# Designing a Two-Helix Binder Against a RelE/ParE Family Toxin

The target is a type II toxin-antitoxin system toxin of the RelE/ParE family, from Coriobacteriales; the sequence may be a single domain of it. In such systems, a partner antitoxin normally holds the toxin in check.

Target sequence: MDKLYATKKLEEICTDEKKCRRMRPDIAKGIKLRHNALETAYDLDDLTSLDLGGRWHQLHGNRKNQWAGKLTKNYRIIVEPINGSIKVTEIEKTTDKASAIKVISIEDYH

The binder is a 72-residue miniprotein that meets the target with two helices.

Starting design: GLIAEIIEDAEFVIGSMREIEDAEYEKSQVEPGSEESKRNQQVIDFHLNAIDYHSGDIVDLSRELAAEIAAQ

Modelled complex:
């Protein structure tokens, strides 16, 4: 999937493995694996079948548009799907194949 | 407990090995260099990374378990 990030910090942690291990050694391996799943999957349905270890699930209530993936026993990565695909400016603009996902936060689930 | 987490990790390793076998088969059924061939390779690469992750976690959890046993 195409990826957007809520903050520059999230982008750095997700895309720079060395920096992630330095800044968040407690969750770096989980971030690497869940982010690799987001890169590999076509959409959320594909993500949930591809990455069973991520235990991807939809949140509730006012967060029902968000999904959580496991990083550790206590930490989750939160994402929000962007339905309708990100349109490209050229030949691909009519395809529905491309999906996008926004990385929202890394949260501690006590 | 720690033992249950170790077993779960082992089950994920085995599951990923099977997903790699399936994806290699599907890759063999399509044109080399096609988008479907590249997709199957991406699935293979993900599961290799998943095996590395879960195998490392098994080692870490096993060391924790050994330490807990030694402290009793």
């Amino acid at each position: 999937m195409d990826k957007l990030y809520a903050t520059k910090k999230l982008e750095e942690i997700c895309t720079d493995e060395k920096k992630c291990r330095r800044m968040r050694p407690d969750i770096a391996k989980g971030i690497k694996l869940r982010h690799n799943a987001l890169e590999t999957a076509y959409d959320l349905d594909d993500l949930t079948s591809l990455d069973l270890g991520g235990r991807w699930h939809q949140l509730h209530g006012n967060r029902k548009n968000q999904w959580a993936g496991k990083l550790t026993k206590n930490y989750r990565i939160i994402v929000e799907p962007i339905n309708g695909s990100i349109k490209v400016t050229e030949i691909e603009k009519t395809t529905d194949k491309a999906s996008a996902i926004k990385v929202i936060s890394i949260e501690d689930y006590h | 407990g720690l033992i249950a987490e170790i077993i779960e990790d082992a089950e994920f390793v085995i599951g990923s090995m099977r997903e790699i076998e399936d994806a290699e088969y599907e890759k063999s059924q399509v044109e080399p260099g096609s988008e479907e061939s590249k997709r199957n390779q991406q699935v293979i690469d993900f599961h290799l990374n998943a095996i590395d992750y879960h195998s490392g976690d098994i080692v870490d959890l096993s060391r924790e378990l050994a330490a807990e046993i030694a402290a009793q």

The site combines a greasy strip with charged surroundings. Target residues Leu33, Ala37, Leu50 and Leu52 supply nonpolar surface, with Gly53 beside Leu52. Around them lie basic residues (Lys29, Arg34, Arg55, Lys73), acidic ones (Asp46, Asp51) and the polar Asn36 and Thr40.

In the starting design, binder helix 1 contributes Glu8 and Phe12. Helix 2 contributes Arg39, Val43, Phe46, Asn49, Ala50 and Tyr53, with Phe46 making the broadest contact.

Every structure and every outcome below is computed, not measured at the bench. Each variant is compared with the parent, the best design so far, and its mutations are kept only if it becomes the new parent.

## 1. F12K + R39L + D45K

In the parent, Phe12 rests against the target's Leu52 and Gly53. Arg39 forms a salt bridge with Asp46, hydrogen-bonds to the backbone of Thr40 and contacts Tyr42. Asp45 only grazes Asn36.

In the event of F12K + R39L + D45K, predicted affinity for the target decreases sharply. The model finds no reliable placement for the variant, so no new contacts can be read. A likely factor is charge and polarity: Lys12 brings a charge to a nonpolar contact, while Leu39 cannot pair with Asp46. The parent is unchanged.

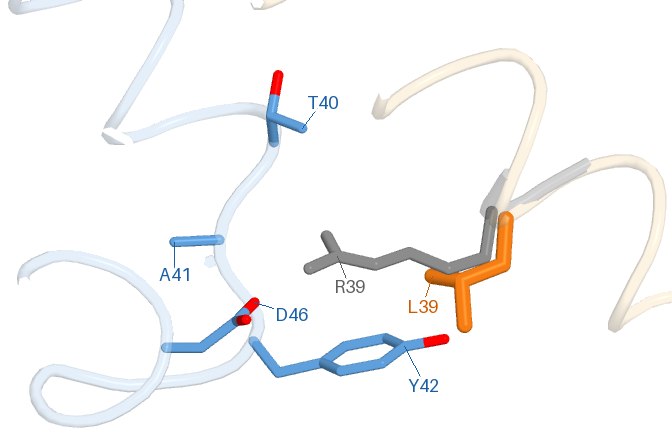
R39L, with the variant laid onto the parent's pose, near target residues Thr40, Ala41, Tyr42 and Asp46; the old side chain is gray, the new one orange and the target blue. Each close-up shows one of several predicted models, with close polar atoms joined by dashes; only those that persist from model to model count as bonds in the text.

## 2. E8K + F12W

Glu8 forms a salt bridge with the target's Arg55, and Phe12 covers Leu52 and Gly53.

Tagged E8K + F12W, the binder is now predicted to bind the target far less readily. Lys8 has no steady partner, and Trp12 keeps Gly53 but loses Leu52. Placing a positive charge near Arg55 probably hurts, though the pair of mutations cannot be separated. The parent stays.

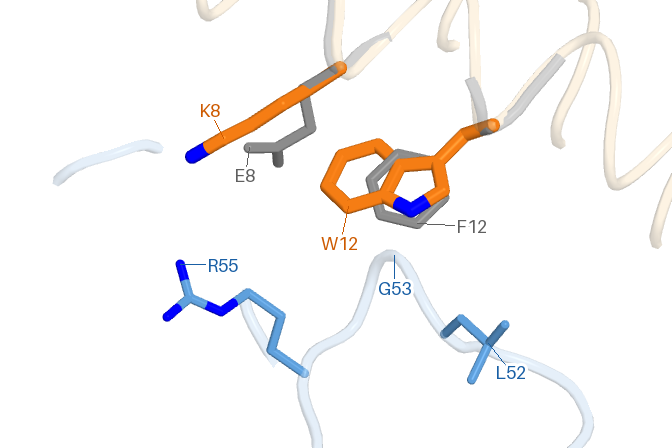
F12W and E8K near target residues Leu52, Gly53 and Arg55.

## 3. E36F + F46Y

Glu36 has no steady contact with the target. Phe46 is the central residue of helix 2, touching Leu33, Asn36, Ala37, Leu50 and Asp51.

When you put E36F + F46Y into the binder, modelled affinity for the target falls. Phe36 still finds nothing to hold. Tyr46 keeps all the contacts of Phe46 and adds a hydrogen bond to Asp51, but Asn49 loses its hydrogen bond to Asn36. Perhaps the added hydroxyl sits poorly in a mostly nonpolar contact, so that one new bond does not repay its cost. The parent stays.

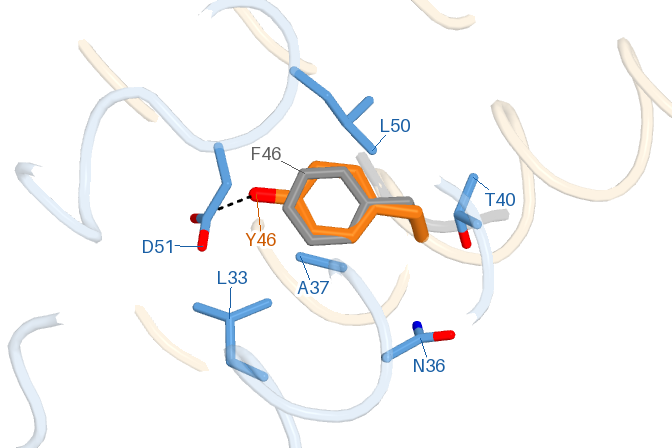
F46Y near target residues Leu33, Asn36, Ala37, Thr40, Leu50 and Asp51.

## 4. F12K + Q42A + Y53D

Phe12 covers Leu52 and Gly53, Gln42 lightly touches Thr40, and Tyr53 lies against Lys29 and Leu33.

In the event of F12K + Q42A + Y53D, affinity for the target is expected to decrease greatly. Again the model cannot place the binder with confidence. The variant swaps two aromatic contacts for charged side chains, which plausibly weakens the greasy part of the interface. No mutation is carried forward.

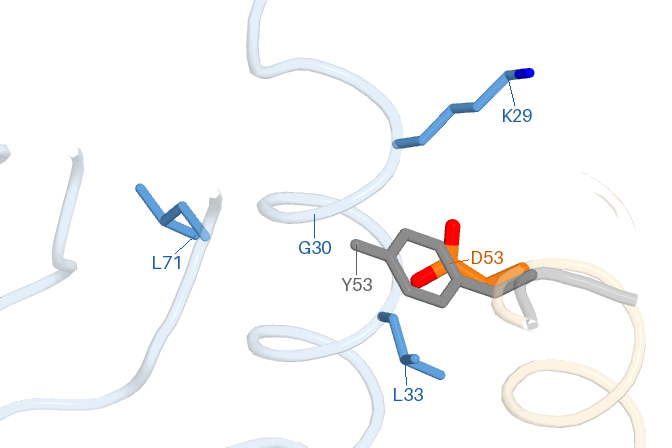
Y53D, with the variant laid onto the parent's pose, near target residues Lys29, Gly30, Leu33 and Leu71.

## 5. E36L + F46V

Glu36 is without a steady target contact, while Phe46 spans Leu33, Asn36, Ala37, Leu50 and Asp51.

Tagged E36L + F46V, the binder now binds the target much less readily, by prediction. Its placement is too uncertain for contacts to be assigned. Valine is nonpolar like phenylalanine but much smaller, so it probably cannot cover the same surface. The parent stays.

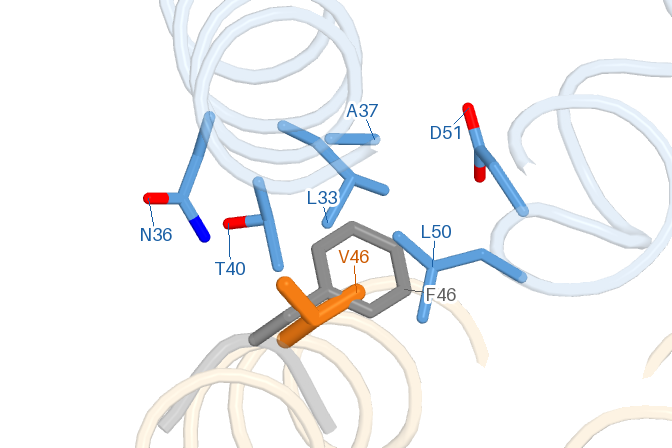
F46V near target residues Leu33, Asn36, Ala37, Thr40, Leu50 and Asp51.

## 6. E8A + G56F

Glu8 holds its salt bridge with the target's Arg55. Gly56, late in helix 2, has no steady contact.

When you put E8A + G56F into the binder, predicted affinity for the target roughly holds. Ala8 makes no steady contact, and Phe56 only brushes Lys29. The salt bridge to Arg55 may therefore contribute little, unless Phe56 quietly compensates for it. With no clear gain, the parent is kept.

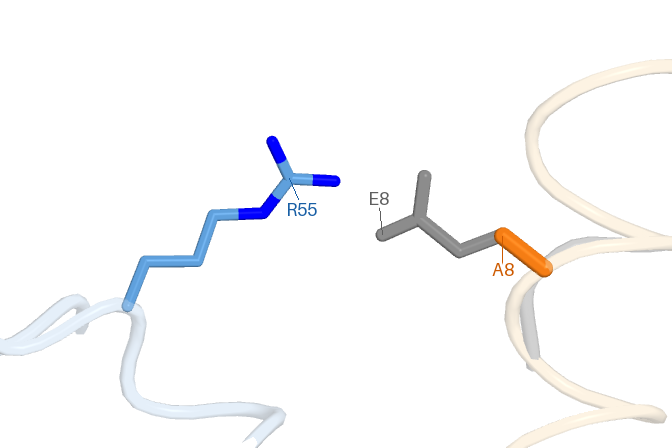
E8A near target residue Arg55.

## 7. V43I + A50I

Val43 contacts the target's Leu50, and Ala50 contacts Leu33.

In the event of V43I + A50I, modelled affinity for the target drops steeply. Ile50 still touches Leu33, but Ile43 loses Leu50. Nearby, Phe46 loses Leu33 and Asn49 loses its bond to Asn36. The extra bulk probably disturbs a close fit, though either isoleucine could be responsible. The parent stays.

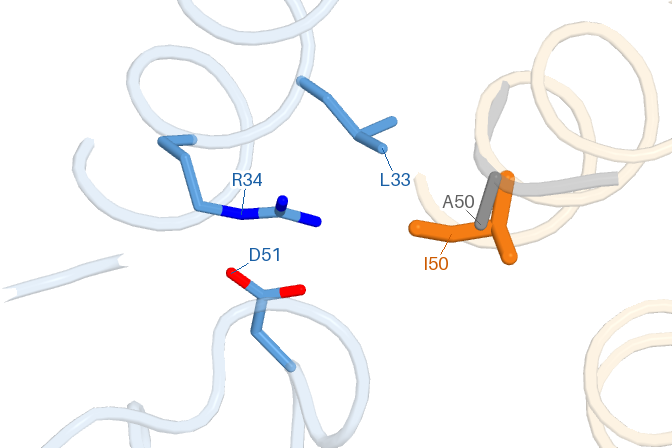
A50I near target residues Leu33, Arg34 and Asp51.

## 8. E35P + R39K

Glu35 has no steady target contact. Arg39 pairs with Asp46, hydrogen-bonds to the backbone of Thr40, and touches Thr40 and Tyr42.

Tagged E35P + R39K, the binder is now predicted to bind the target more readily. Lys39 keeps the salt bridge, the hydrogen bond and the contact with Tyr42; Pro35 makes no steady contact. Lysine preserves the positive charge that Asp46 favors, but the contacts do not explain why the variant improves. Both mutations enter the new parent.

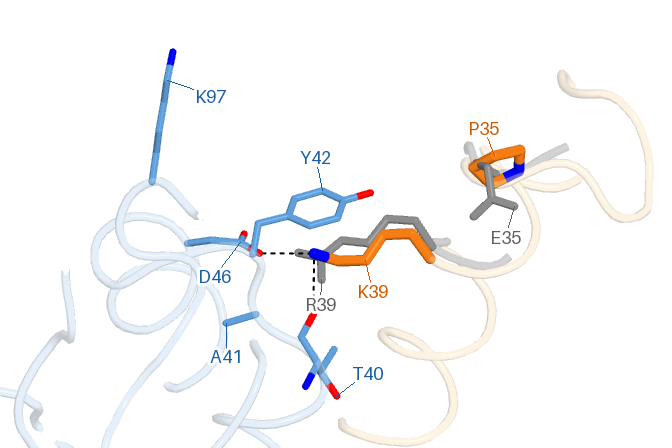
R39K and E35P near target residues Thr40, Ala41, Tyr42, Asp46 and Lys97.

## 9. F12K + F46D + Y53E

Phe12 covers Leu52 and Gly53, and Phe46 spans the strip from Leu33 to Asp51. Tyr53 now touches Lys29, Gly30 and Leu33, and its side chain hydrogen-bonds to the backbone of Leu71.

When you put F12K + F46D + Y53E into the binder, affinity for the target falls heavily in the model. The binder shifts to a different pose. There Glu53 pairs with Arg55 and Arg76, bonds to His57 and contacts Tyr109, while Lys12 grazes His110 and Asp46 holds nothing steady. With three aromatic residues replaced by charged ones, the original greasy contact probably cannot survive. The parent from the previous section stays.

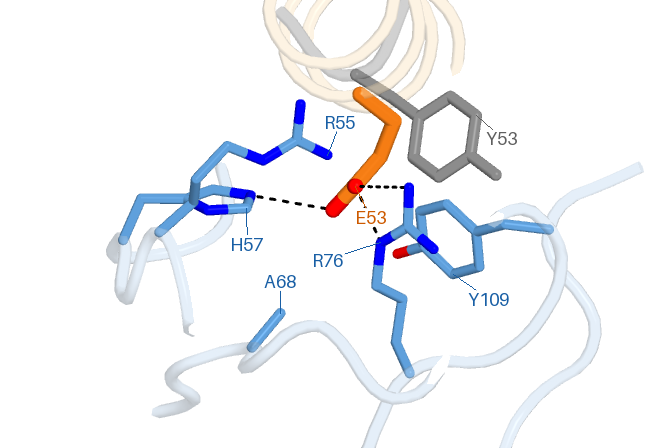
Y53E, with the old binder laid onto the new pose, near target residues Arg55, His57, Ala68, Arg76 and Tyr109.

## 10. F46S + Y53S

Phe46 and Tyr53 are the two large aromatics of helix 2, the first over Leu33, Asn36, Ala37, Leu50 and Asp51, the second over Lys29, Gly30 and Leu33, with a bond to the Leu71 backbone.

In the event of F46S + Y53S, affinity for the target is predicted to decrease severely. No trustworthy placement emerges. Serine is small and polar, so it likely leaves much of this nonpolar surface uncovered. The parent stays.

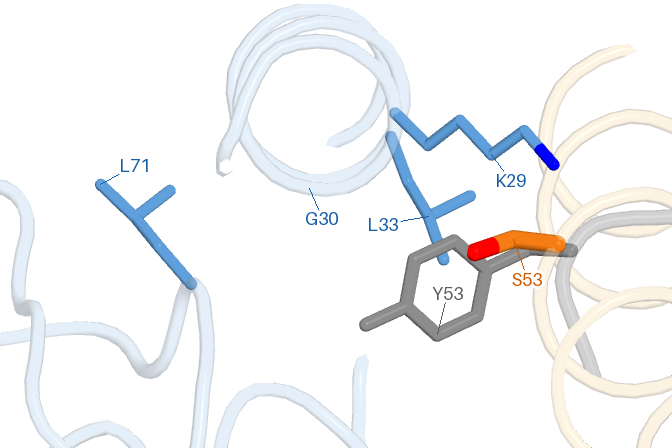
Y53S, with the variant laid onto the parent's pose, near target residues Lys29, Gly30, Leu33 and Leu71.

## 11. E5Y + D60V

In the current parent, Glu5 forms a salt bridge with the target's Lys73, and Asp60 lightly touches Lys29.

Tagged E5Y + D60V, the binder now binds the target far less readily, the model suggests. Neither new residue has a steady contact. His47 gains Leu50, while Ala50 loses Leu33. Both mutations remove a negative charge near a target lysine, a plausible shared cause. The parent stays.

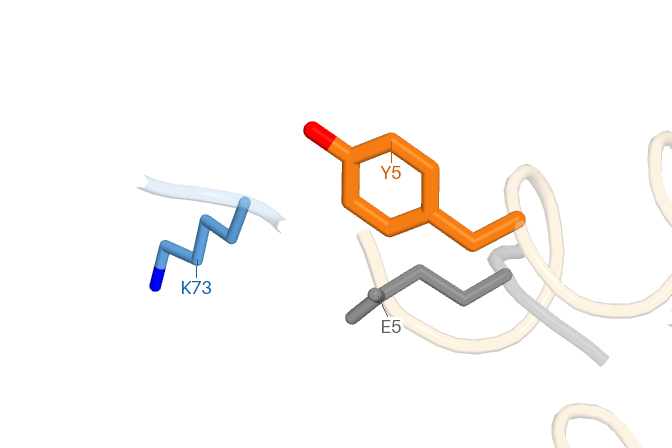
E5Y near target residue Lys73.

## 12. Q42A + H54Y

Gln42 grazes the target's Thr40, and His54 grazes Leu33.

When you put Q42A + H54Y into the binder, computed affinity for the target rises. Ala42 still only grazes Thr40. Tyr54 settles against Leu33 and hydrogen-bonds to Arg34, although Ala50 loses its own contact with Leu33. Tyrosine's mix of aromatic ring and hydroxyl probably suits this spot, where a leucine and an arginine lie close together. Both mutations join the parent.

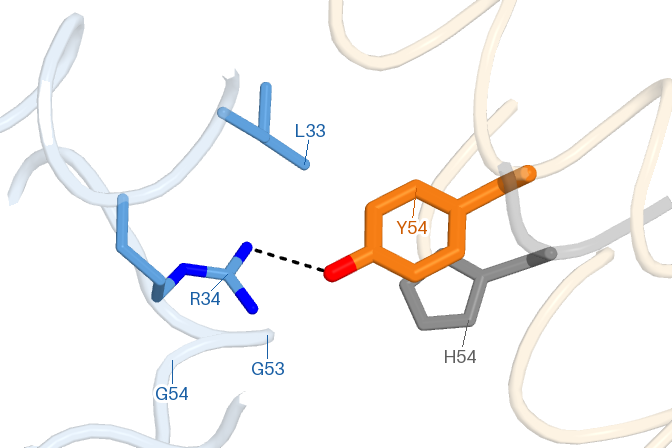
H54Y near target residues Leu33, Arg34, Gly53 and Gly54.

## 13. E8D + F12L + E19A

Glu8 pairs with Arg55, Phe12 covers Leu52 and Gly53, and Glu19 has no steady target contact.

In the event of E8D + F12L + E19A, affinity for the target will probably increase. Leu12 retains both contacts of Phe12, Asp8 merely grazes Arg55, and Ala19 touches nothing steadily. Leucine, being nonpolar, plausibly suits the surface at Leu52, but the contacts do not show where the gain arises. All three mutations are carried forward.

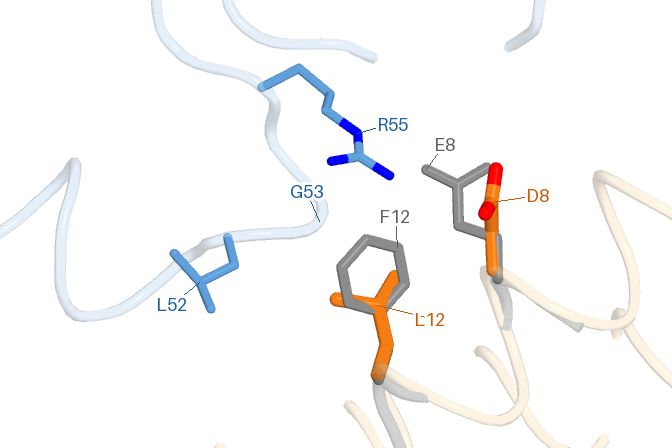
F12L and E8D near target residues Leu52, Gly53 and Arg55.

## 14. K39E + F46Y

Lys39 now contacts Tyr42 and pairs with Asp46. Phe46 keeps its broad contact with Leu33, Asn36, Ala37, Leu50 and Asp51.

Tagged K39E + F46Y, the binder is now expected to bind the target much less readily. Glu39 touches and hydrogen-bonds to Tyr42 but loses Asp46. Tyr46 keeps its neighbors and gains a bond to Asp51, while Val43 loses Leu50 and Asn49 loses Asn36. Setting Glu39 near Asp46 brings like charges together, a probable part of the loss. The parent stays.

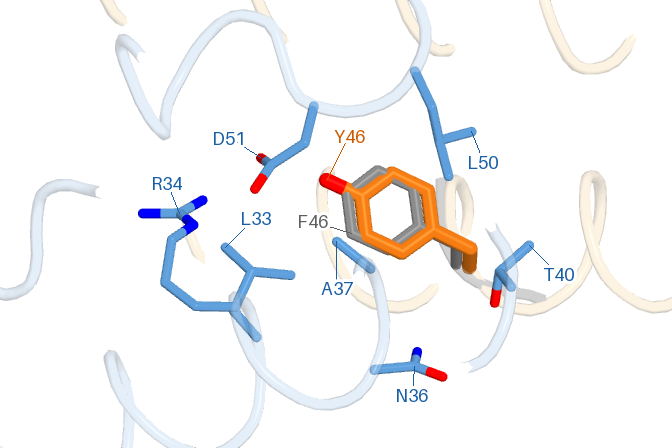
F46Y near target residues Leu33, Arg34, Asn36, Ala37, Thr40, Leu50 and Asp51.

## 15. K39R + N49L

Lys39 pairs with Asp46 and touches Tyr42, while Asn49 hydrogen-bonds to the target's Asn36.

When you put K39R + N49L into the binder, affinity for the target about holds, according to the prediction. Arg39 keeps the salt bridge and bonds to the backbone of Thr40. Leu49 trades its hydrogen bond for contact with Lys32, Leu33 and Asn36. Arginine keeps the positive charge, which may be why the change is tolerated. The parent stays.

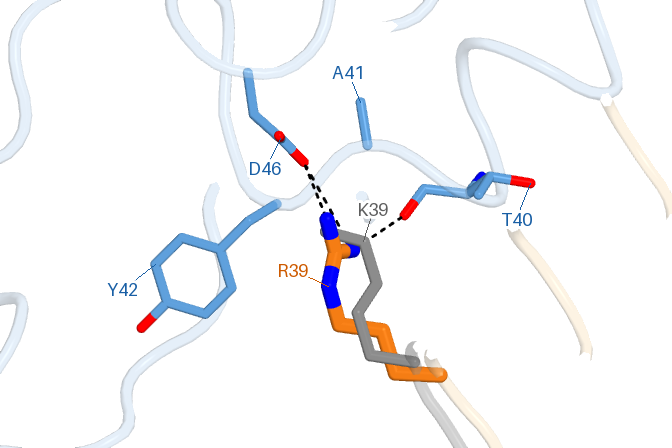
K39R near target residues Thr40, Ala41, Tyr42 and Asp46.

## 16. H47F + Y53L

His47 contacts the target's Leu50. Tyr53 covers Lys29, Gly30 and Leu33 and bonds to the backbone of Leu71.

In the event of H47F + Y53L, predicted affinity for the target decreases. Phe47 reaches Leu52 as well as Leu50, but Leu53 keeps only Leu33, and Phe46 loses Leu33. Leucine lacks the hydroxyl that bonded to Leu71, a likely contributor. The parent stays.

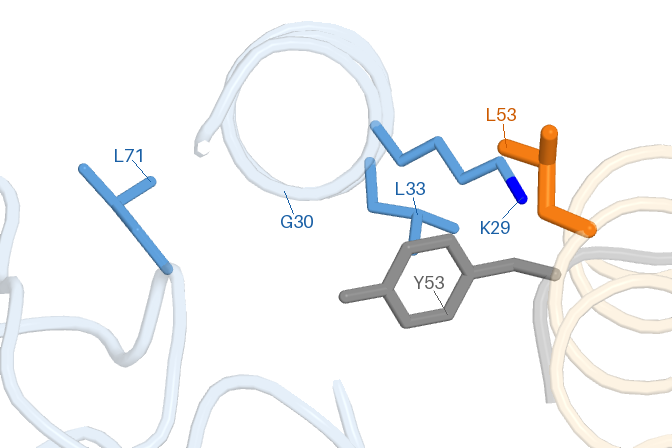
Y53L near target residues Lys29, Gly30, Leu33 and Leu71.

## 17. A42L + F46Y + Y53L

Ala42 grazes Thr40, Phe46 spans its usual five target residues, and Tyr53 holds Lys29, Gly30, Leu33 and the Leu71 backbone.

Tagged A42L + F46Y + Y53L, the binder now binds the target less readily, in the model's estimate. Leu42 still only grazes Thr40. Tyr46 bonds to Asp51 and the Leu33 backbone, Leu53 touches Lys32 and Leu33, and Asp60 gains a salt bridge with Lys29. These polar gains evidently do not offset the losses, which may again include the Tyr53 hydroxyl. The parent stays.

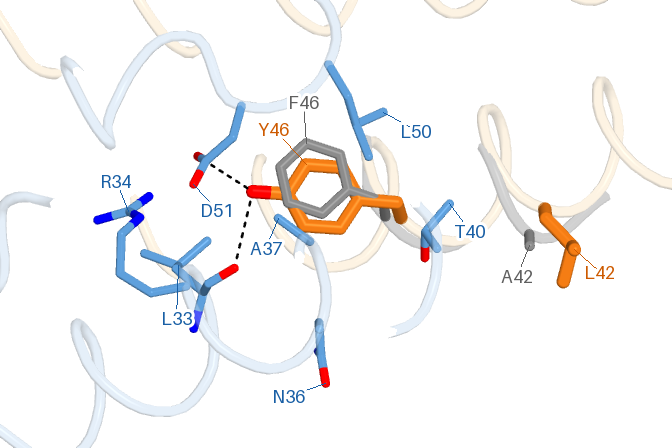
F46Y and A42L near target residues Leu33, Arg34, Asn36, Ala37, Thr40, Leu50 and Asp51.

## The final design

The best design overall is the parent established by E8D + F12L + E19A, which also carries E35P, R39K, Q42A and H54Y. Its predicted improvement over the starting design is large, and its modelled interface is confident.

Final design: GLIAEIIDDAELVIGSMRAIEDAEYEKSQVEPGSPESKKNQAVIDFHLNAIDYYSGDIVDLSRELAAEIAAQ

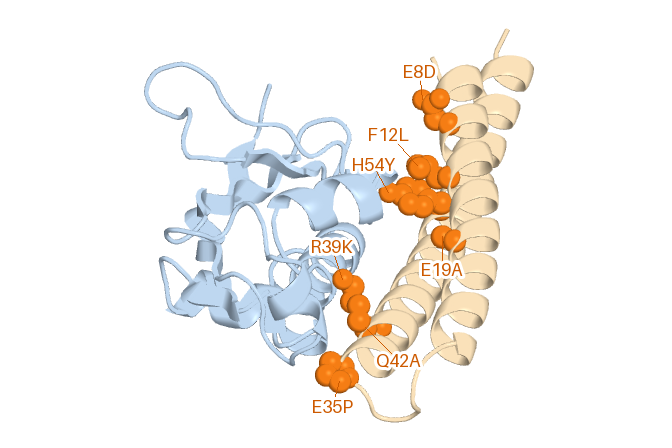
The whole final complex, with the target pale blue, the binder pale orange and the side chains that differ from the start shown as orange spheres.

## What this target wants from a binder

The predictions favor a nonpolar core on helix 2, framed by well-chosen charges. Position 46 carries the center and favors phenylalanine: valine, serine, aspartate and tyrosine all appear only in weaker variants, though always alongside other mutations. Tyrosine's extra hydrogen bonds never rescue it. Position 53 favors tyrosine, which combines a broad contact with a bond to the Leu71 backbone; acidic residues, serine and leucine all accompany losses.

Position 12, facing Leu52 and Gly53, favors a nonpolar side chain. Leucine belongs to the best design, whereas lysine and tryptophan occur only in much weaker variants. Position 54 appears to favor tyrosine, beside Leu33 and Arg34. Positions 43 and 50 seem to prefer their modest valine and alanine, since enlarging both together is costly.

Among the charges, position 39 favors a positive side chain facing Asp46, and lysine and arginine both serve. Position 5 probably benefits from a negative charge near Lys73. Position 8 is more forgiving: alanine and aspartate are tolerated, but lysine near Arg55 is best avoided. Position 49 also has latitude, as leucine can apparently stand in for asparagine.

The broader lesson is to protect the greasy center first, match charges around its edge, and distrust a new hydrogen bond as proof of improvement. Because most mutations were tested in groups, these preferences remain inferences, and only experiment can show whether the design binds.